# Nanobody substitutions against an iron-sulfur cluster biosynthesis protein

The target is an iron-sulfur cluster biosynthesis family protein from Bacillaceae.

Target sequence: MYIEWTERAADKIADKIQGQEGFLQLKYDTDGCGCVVSGVTALWLVNELDEGNERVETNGISLYVEKSKMIFLDEVMKIDFVPEANSFQLKSPNQILNPRMSYFNKI

Starting nanobody, numbered sequentially along the chain: QLQLVESGGGLVQAGGSLRLSCTASGSVDEMGWFRQGPGKEREFVAYISWSNGNTYYADSVKGRFTISRDNAKNTLYLQMNSLKSEDTAVYYCAAIPPRSGRLWSVWGKGTRVTVSS

In silico complex, binder last:
């Protein structure tokens, strides 16, 4: 799995992290109650990683993804930032996985 | 233990230029500059990926500051041009060491930059 940051997304995520120590996850968050096929992606800054997270190669800041959730994602993805929406976007050559992806500081 | 040592801070007049340096004692995946102004929280300035050389900047410094590196000297630079009073801060070098994956876990002691009117 490979995830590319666009230049503006890489600038923006570094600004949002503001040098905090921790790990950055691409989280596939379910809407509760085990409904995994209807999950929503988000960016989480966390102090510690749970077991089952795998480091994903990027062109910038490394991301972690839960191994059990990789089946809902694509092998090559891109994270962009949409200034008009003040939000990230997760996409691949085949689809837009999340057109309005949020960042959460969970530290 | 990975150590970072900043230098090049000082007093400069508004509109002037200053070059900061940071020497790392070992390998890094990423290095960057952060700053903390009086009574303010620490903020991101710029970073560079050591593997591919890609550079990234905060909006407030784009077009004025240039981050660069010298691999032979294991040294990070920040060229600061068109300095403003709001650039007055302690500037910190920070790094993401290899294999840990833990963001911004190593910090220098900082170097002071004062921009006078």
């Amino acid at each position: 799995m490979y995830i590319e940051w666009t230049e503006r997304a890489a600038d923006k995520i570094a600004d949002k992290i503001q040098g905090q120590e921790g790990f950055l996850q691409l989280k596939y968050d379910t809407d509760g109650c085990g409904c995994v096929v209807s999950g929503v992606t988000a960016l989480w800054l966390v102090n510690e990683l749970d077991e089952g997270n795998e480091r994903v190669e990027t062109n910038g800041i490394s991301l972690y993804v839960e191994k059990s959730k990789m089946i809902f994602l694509d092998e090559v993805m891109k994270i962009d930032f949409v200034p008009e929406a003040n939000s990230f976007q997760l996409k691949s050559p085949n689809q837009i996985l999340n057109p309005r992806m949020s960042y959460f500081n969970k530290i | 233990q990975l150590q970072l040592v900043e230098s090049g801070g000082g007093l400069v007049q508004a509109g002037g230029s200053l070059r900061l340096s940071c020497t790392a004692s070992g390998s890094v995946d990423e290095m960057g500059w952060f700053r903390q102004g009086p009574g303010k929280e620490r903020e991101f300035v710029a970073y560079i990926s050591w593997s591919n050389g890609n550079t990234y900047y905060a909006d407030s410094v784009k077009g004025r500051f240039t981050i660069s590196r010298d691999n032979a000297k294991n040294t990070l630079y920040l060229q600061m041009n068109s300095l403003k009073s709001e650039d007055t801060a302690v500037y910190y070098c920070a790094a993401i060491p290899p294999r840990s994956g833990r963001l911004w876990s190593v910090w220098g002691k900082g170097t002071r930059v004062t921009v006078s009117s």

All structures and binding effects described here are computed predictions, not laboratory measurements.

## CDR3 and the edges of CDR2

Q: The first candidate makes R102T/W104L in the binder's CDR3 loop. How does it compare with the start?

A: Computed binding goes down sharply. Binder R102 originally lies along target E21, G22 and F23, forms salt bridges with E21 and E48, and hydrogen-bonds to N47, while binder W104 rests on target G19. The candidate has no reliable bound structure. Threonine lacks arginine's reach and charge, and leucine lacks tryptophan's flat face, so either could be responsible. The start remains the current lead.

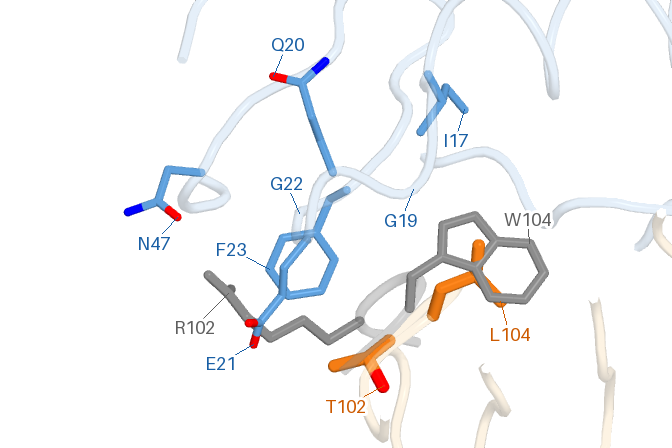
R102T/W104L is overlaid on the earlier pose near target G19, E21, F23 and N47, with old side chains in gray, new ones in orange and target residues in blue. In every panel, a dashed line is a polar contact in that particular model; the text follows the consensus of the predictions, so the two can differ.

Q: What follows from Y56K/R99Y, at the end of CDR2 and within CDR3?

A: The calculation strongly disfavors the pair. Binder Y56 sits against A10 and D11 of the target helix and hydrogen-bonds to the target's N59 backbone, whereas binder R99 only grazes target R55. Losing the ring at 56 is a plausible cost, but the candidate's placement is uncertain and the two effects cannot be separated.

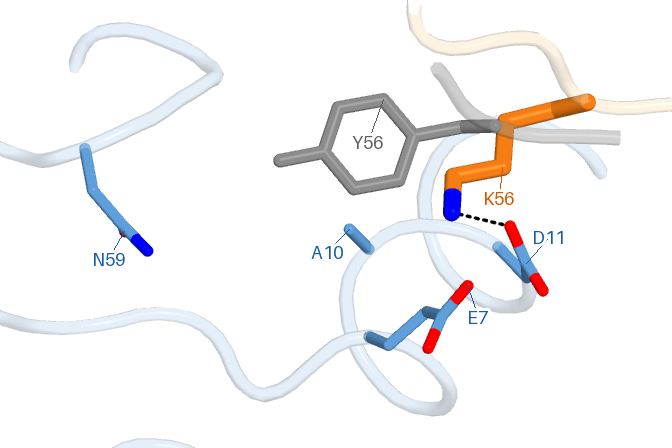
Y56K is shown with target E7, A10, D11 and N59.

Q: Y56F/R102Q keeps a ring at one position and a polar side chain at the other. How does it fare?

A: It is predicted to destabilize the complex greatly, and no dependable binding mode emerges. Phenylalanine lacks the hydroxyl with which binder Y56 can bond to target N59. Glutamine can make hydrogen bonds, but cannot replace the salt bridges to target E21 and E48. Either loss may matter.

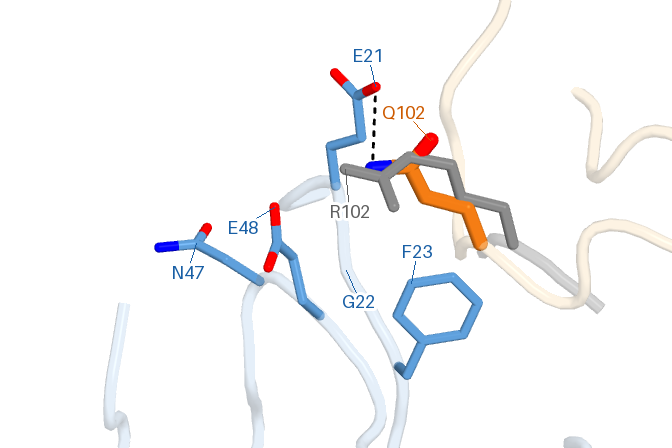
R102Q appears beside target E21, G22, F23, N47 and E48.

Q: What is the effect of Y47R/S100L, at the start of CDR2 and in CDR3?

A: A large reduction in affinity is expected. Binder Y47 covers the nonpolar target residues A14 and I61, while binder S100 merely brushes target F23 and Y64. Putting a charge on a hydrophobic patch is a likely problem, though there is no trustworthy complex to inspect and the leucine may contribute.

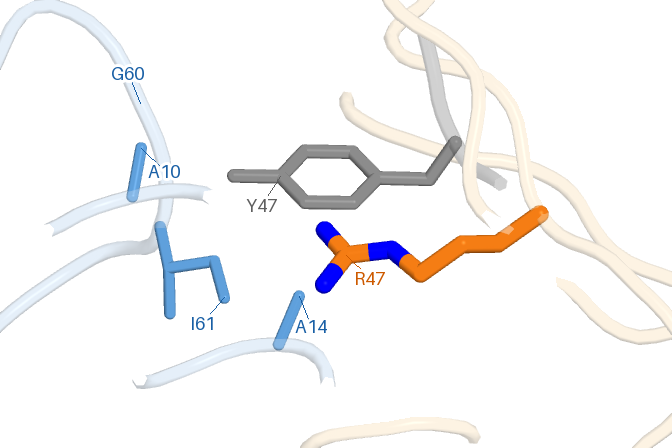
Y47R is drawn with target A10, A14, G60 and I61.

Q: How do the adjacent CDR3 substitutions W104H/S105R affect the complex?

A: Computed binding falls steeply. In the current lead, binder W104 contacts target G19 and binder S105 contacts target E21. Arginine might seem a natural partner for that glutamate, but the candidate cannot be placed with confidence. Histidine may cover the glycine too poorly, or arginine may be too bulky.

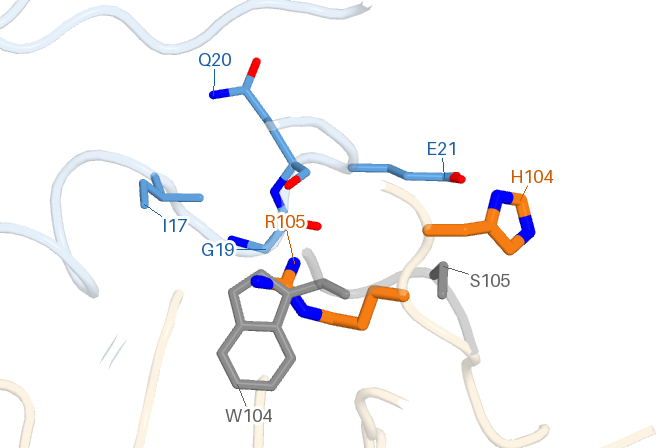
W104H/S105R is laid onto the earlier pose beside target I17, G19, Q20 and E21.

Q: What happens when L103F/W104F puts two phenylalanines in CDR3?

A: This candidate is heavily disfavored by the calculation. Binder L103 pairs its backbone with that of target G22 and fits against F23 and I61, next to binder W104 on target G19. The new contacts are too uncertain to read, but the result suggests that hydrophobicity alone is insufficient here and that shape matters.

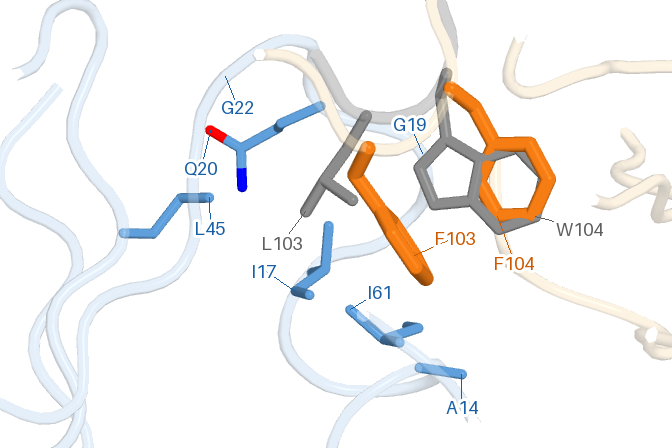
L103F/W104F is superimposed on the earlier pose near target I17, G19, G22 and I61.

## Around target G60 and I61, and the neighboring surfaces

Q: S49I replaces a small polar CDR2 residue with a branched hydrocarbon. What is the result?

A: It is predicted to stabilize the complex. Binder S49 has no persistent target contact, whereas I49 rests on target G60. Glycine leaves its backbone exposed, so covering it with a nonpolar side chain may explain the gain. Elsewhere, binder E30 now touches target I61 and hydrogen-bonds to S62, while binder Y47 loses contact with I61. This candidate becomes the current lead.

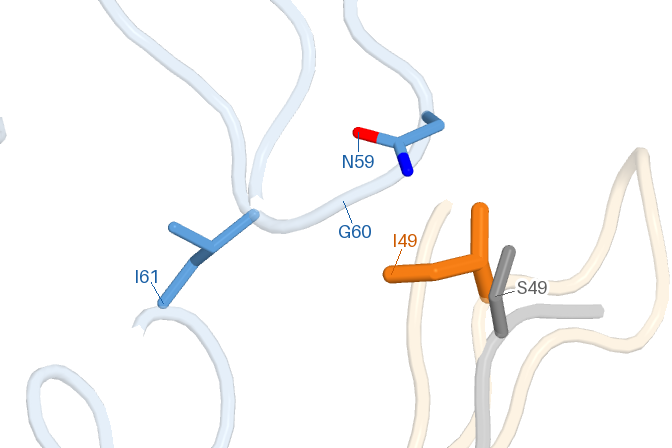
S49I is shown against target N59, G60 and I61.

Q: With I49 in place, what does Y47D/R102Y do?

A: It is expected to reduce affinity severely, and the binder's position becomes uncertain. Binder Y47 in the current lead touches target A14 and hydrogen-bonds to the A10 backbone, a site that short, charged aspartate probably suits poorly. Tyrosine at binder position 102 cannot keep the salt bridge to target E21. Both changes could contribute.

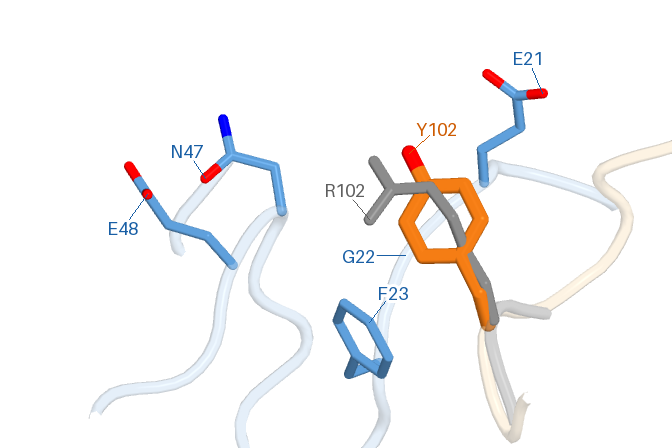
R102Y is pictured with target E21, G22, F23, N47 and E48.

Q: How does the interface respond to E30F in CDR1?

A: Computed binding is essentially unchanged. Binder F30 lies against target G60 and I61 but gives up glutamate's hydrogen bonds to target S62. The binder also loses the D29 salt bridge to target R55, the I49 contact with target G60 and the N52 hydrogen bond to target N59. New packing may roughly offset these losses, and the substitution is not kept.

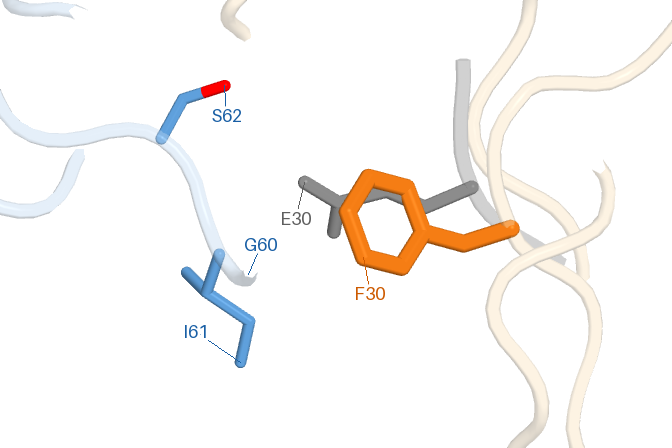
E30F appears next to target G60, I61 and S62.

Q: What comes of P98S/S100T in CDR3?

A: The calculation favors it. Neither proline nor serine at binder position 98 makes a lasting target contact. Binder S100 has a backbone hydrogen bond to target Y64, whereas T100 only skims F23 and Y64. Farther away, binder Y47 gains packing against target A10. These contacts do not readily explain the gain, which might reflect loop conformation. Both substitutions join S49I in the current lead.

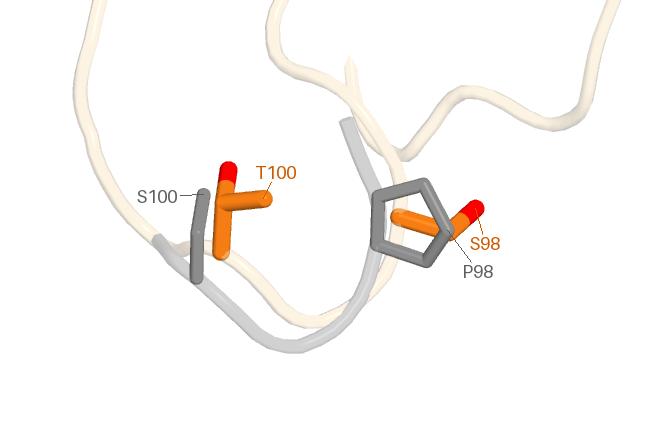
P98S/S100T is shown with no target residue near enough to draw.

Q: I49L/S105E changes the branching of a CDR2 side chain and adds an acid to CDR3. Where does it rank?

A: Computed binding drops far below that of the current lead. Binder S105 rests against target E21, so E105 brings like charges together and probably causes repulsion. Binder L49 touches target N59 in place of G60. Among other shifts, binder Y47 leaves target A10 for I61, and binder E30 loses its bond to the target's S62 side chain. Neither substitution is tested alone, so the blame cannot be assigned.

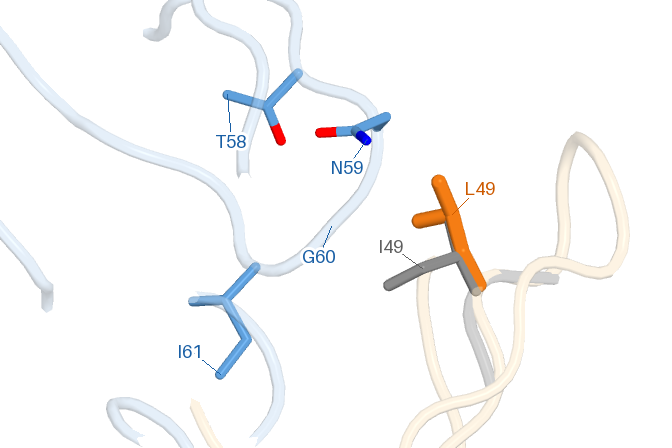
I49L is drawn beside target T58, N59, G60 and I61.

## The CDR loops along the target's strands and turns

Q: What does L103F do by itself?

A: It is predicted to destabilize the complex markedly. Binder L103 contacts target G22 and I61. F103 keeps both, along with the backbone hydrogen bond to G22, and also reaches target I17, F23 and L24. However, binder E30 loses its contacts with target I61 and the S62 side chain, and binder R42 loses its hydrogen bond to target G19. The larger ring may wedge the surfaces out of register, so more local contact need not mean a better fit.

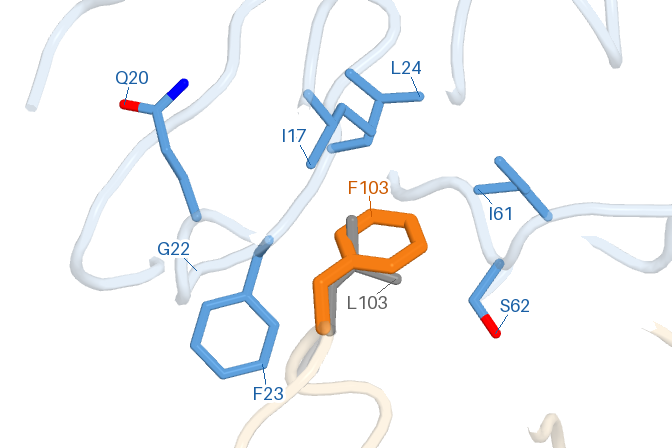
L103F is shown among target I17, G22, F23, L24 and I61.

Q: G101R gives a CDR3 glycine a long, positive side chain. What is the outcome?

A: The calculation shows no clear preference. Binder G101 makes only glancing contact with the target. R101 lies against target R55, which adds packing but brings positive charges close, and the salt bridge from binder D29 to R55 disappears. Binder L103 gains contact with target F23. The effects appear to cancel, and glycine stays.

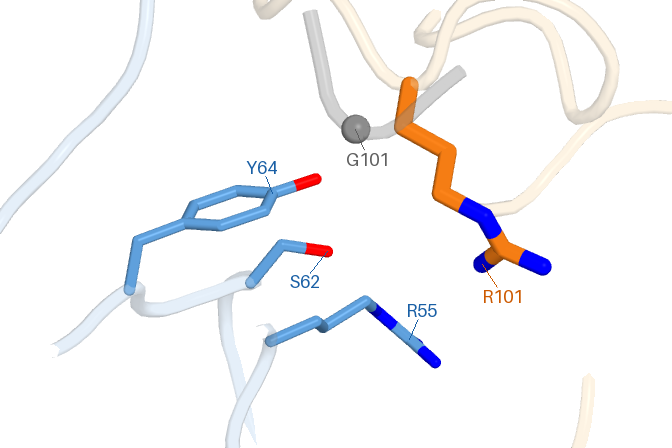
G101R appears with target R55, S62 and Y64.

Q: How does N54T, an exchange of polar residues in CDR2, compare?

A: It is expected to reduce affinity. Binder N54 hydrogen-bonds to the backbone of target N59, which T54 hardly reaches. Binder N52 also loses its bond to that backbone, and binder Y47 loses its hold on target A10. Asparagine's longer amide probably offers a geometry that threonine's hydroxyl cannot match, and N54 is retained.

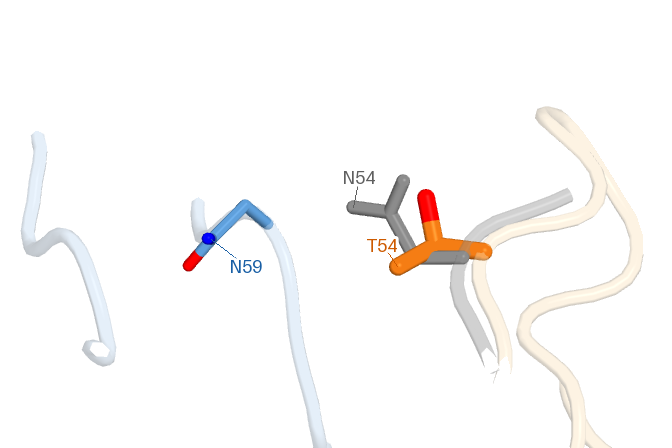
N54T is pictured beside target N59.

Q: What happens when R102K exchanges one basic residue for another in CDR3?

A: Predicted affinity holds about level. Like arginine, binder K102 runs along target E21, G22 and F23, forms a salt bridge with E21 and bonds to the N47 backbone. It lacks the bond to the N47 side chain, while binder L103 gains contact with target F23. This suggests that length and positive charge matter more than the particular end group. The current lead keeps arginine.

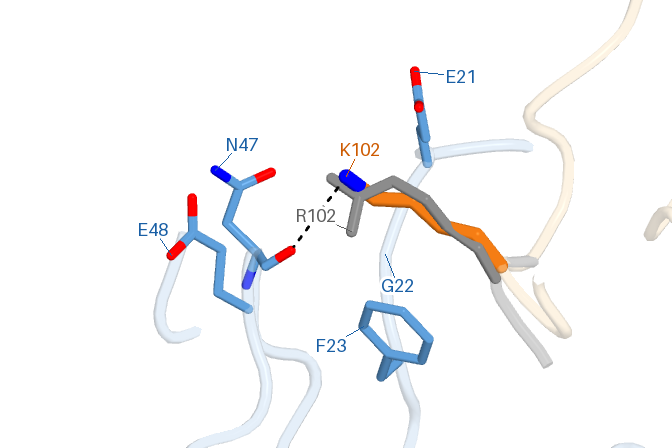
R102K is shown with target E21, G22, F23, N47 and E48.

Q: E30A/I96T trims side chains in CDR1 and CDR3. How does it fare?

A: Computed binding goes up. Binder A30 gives up glutamate's contacts with target I61 and S62, and binder position 96 has no regular target contact before or after. The gains lie elsewhere: binder Y47 meets target I61, binder R102 regains its salt bridge with target E48, and binder L103 meets target F23. Smaller side chains may let the binder settle better, though neither can be credited alone. Both are carried into the current lead.

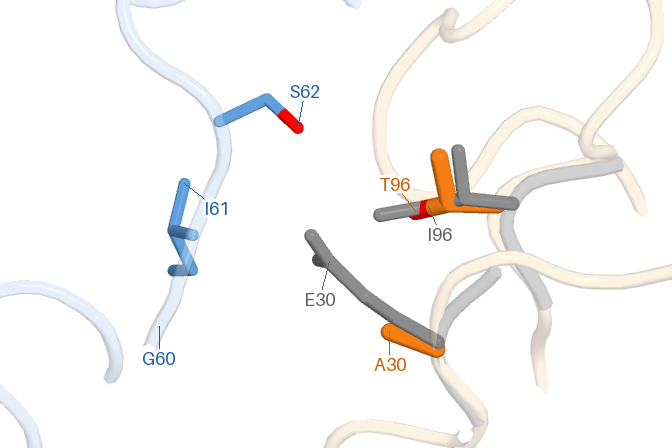
E30A/I96T is drawn with target G60, I61 and S62.

Q: What does an aromatic ring introduced by G101F do in CDR3?

A: Expected affinity stays much the same. Where glycine only brushes the target, binder F101 leans on target R55. Binder D29 trades its salt bridge with R55 for a hydrogen bond to target S62, and binder R102 loses its bridge to target E48. As with G101R, added packing seems to come at the price of existing interactions. Glycine is kept.

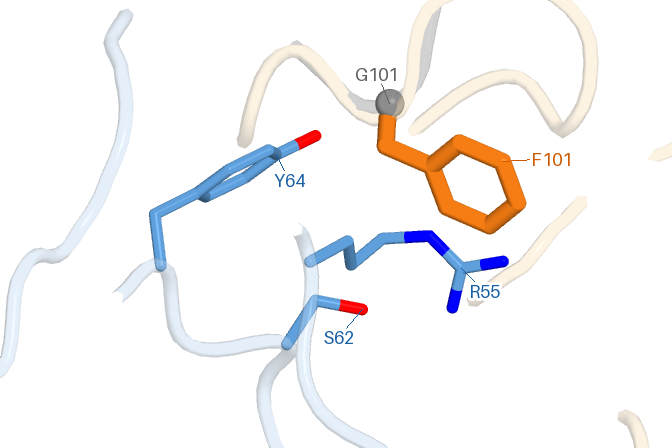
G101F appears near target R55, S62 and Y64.

## The target loops at G19 and N59

Q: How does N54T/W104S, spanning CDR2 and CDR3, compare with the current lead?

A: The calculation disfavors it by a wide margin and finds no convincing bound arrangement. The binder loses the amide that bonds to the target's N59 backbone and the indole that covers target G19. N54T alone carries a smaller predicted penalty in an earlier lead, which suggests that removing the tryptophan adds a cost of its own.

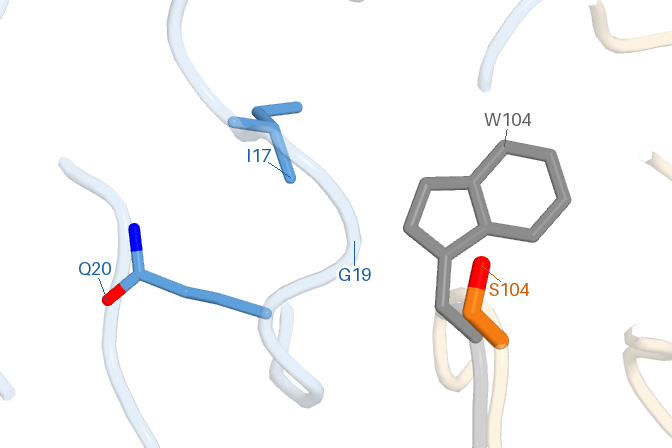
W104S is shown beside target I17, G19 and Q20.

Q: What is the effect of W104T/S105N in CDR3?

A: The pair is predicted to be strongly destabilizing. The contacts of binder W104 with target G19 and binder S105 with target E21 give way to a poorly defined complex. Threonine probably cannot cover an exposed glycine as a broad ring does, although asparagine may also interfere. The current lead stands.

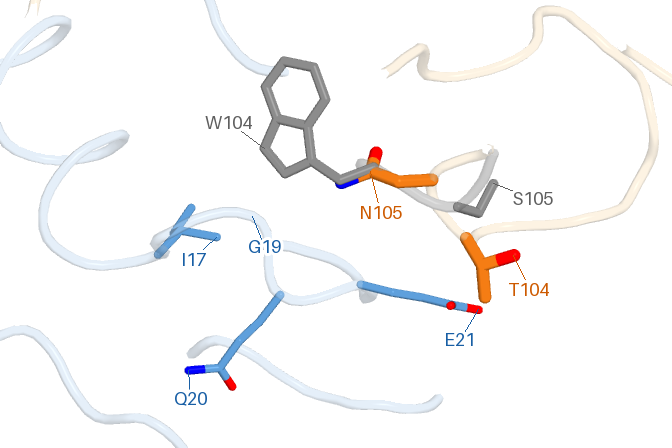
W104T/S105N is overlaid on the earlier pose near target I17, G19, Q20 and E21.

## The whole interface

The best design overall carries E30A/S49I/I96T/P98S/S100T. Its computed binding is far better than that of the start, and its interface is modelled with confidence.

Final sequence: QLQLVESGGGLVQAGGSLRLSCTASGSVDAMGWFRQGPGKEREFVAYIIWSNGNTYYADSVKGRFTISRDNAKNTLYLQMNSLKSEDTAVYYCAATPSRTGRLWSVWGKGTRVTVSS

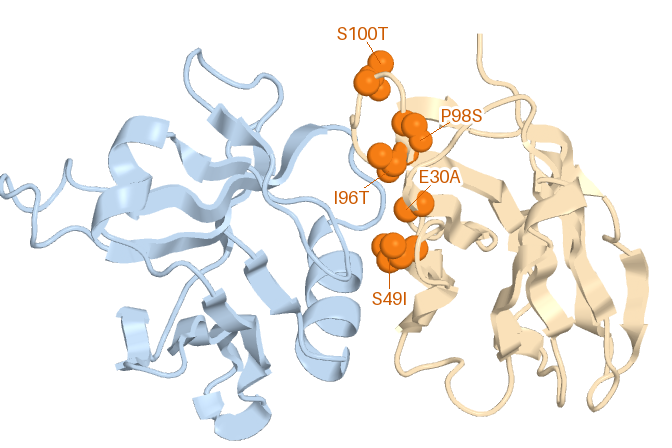
The final complex is shown with the target in pale blue, the binder in pale orange and the side chains that differ from the start as orange spheres.

Along target G19 to F23, the predictions favor a binder with a long positive side chain at 102, either arginine or lysine, followed by leucine at 103 and tryptophan at 104. Every candidate that replaces W104 or S105 is strongly disfavored, though each also carries a second substitution.

On the target helix around A10, D11 and A14, the favored designs keep binder Y47 and Y56, again on evidence from paired changes. Binder F44, Y57 and K62 also contact this helix but are untested. At target N59 and G60, the predictions favor binder N54 for hydrogen bonding to the backbone and binder I49 for nonpolar cover. E30A/I96T and P98S/S100T are favored as pairs despite making little direct contact.

The calculations argue against phenylalanine at binder position 103 and threonine at 54 and, less directly, against a charge at 47, an acid at 105 or a neutral residue at 102. Extra bulk at 30 or 101 brings no predicted benefit, apparently because the new contacts displace existing ones.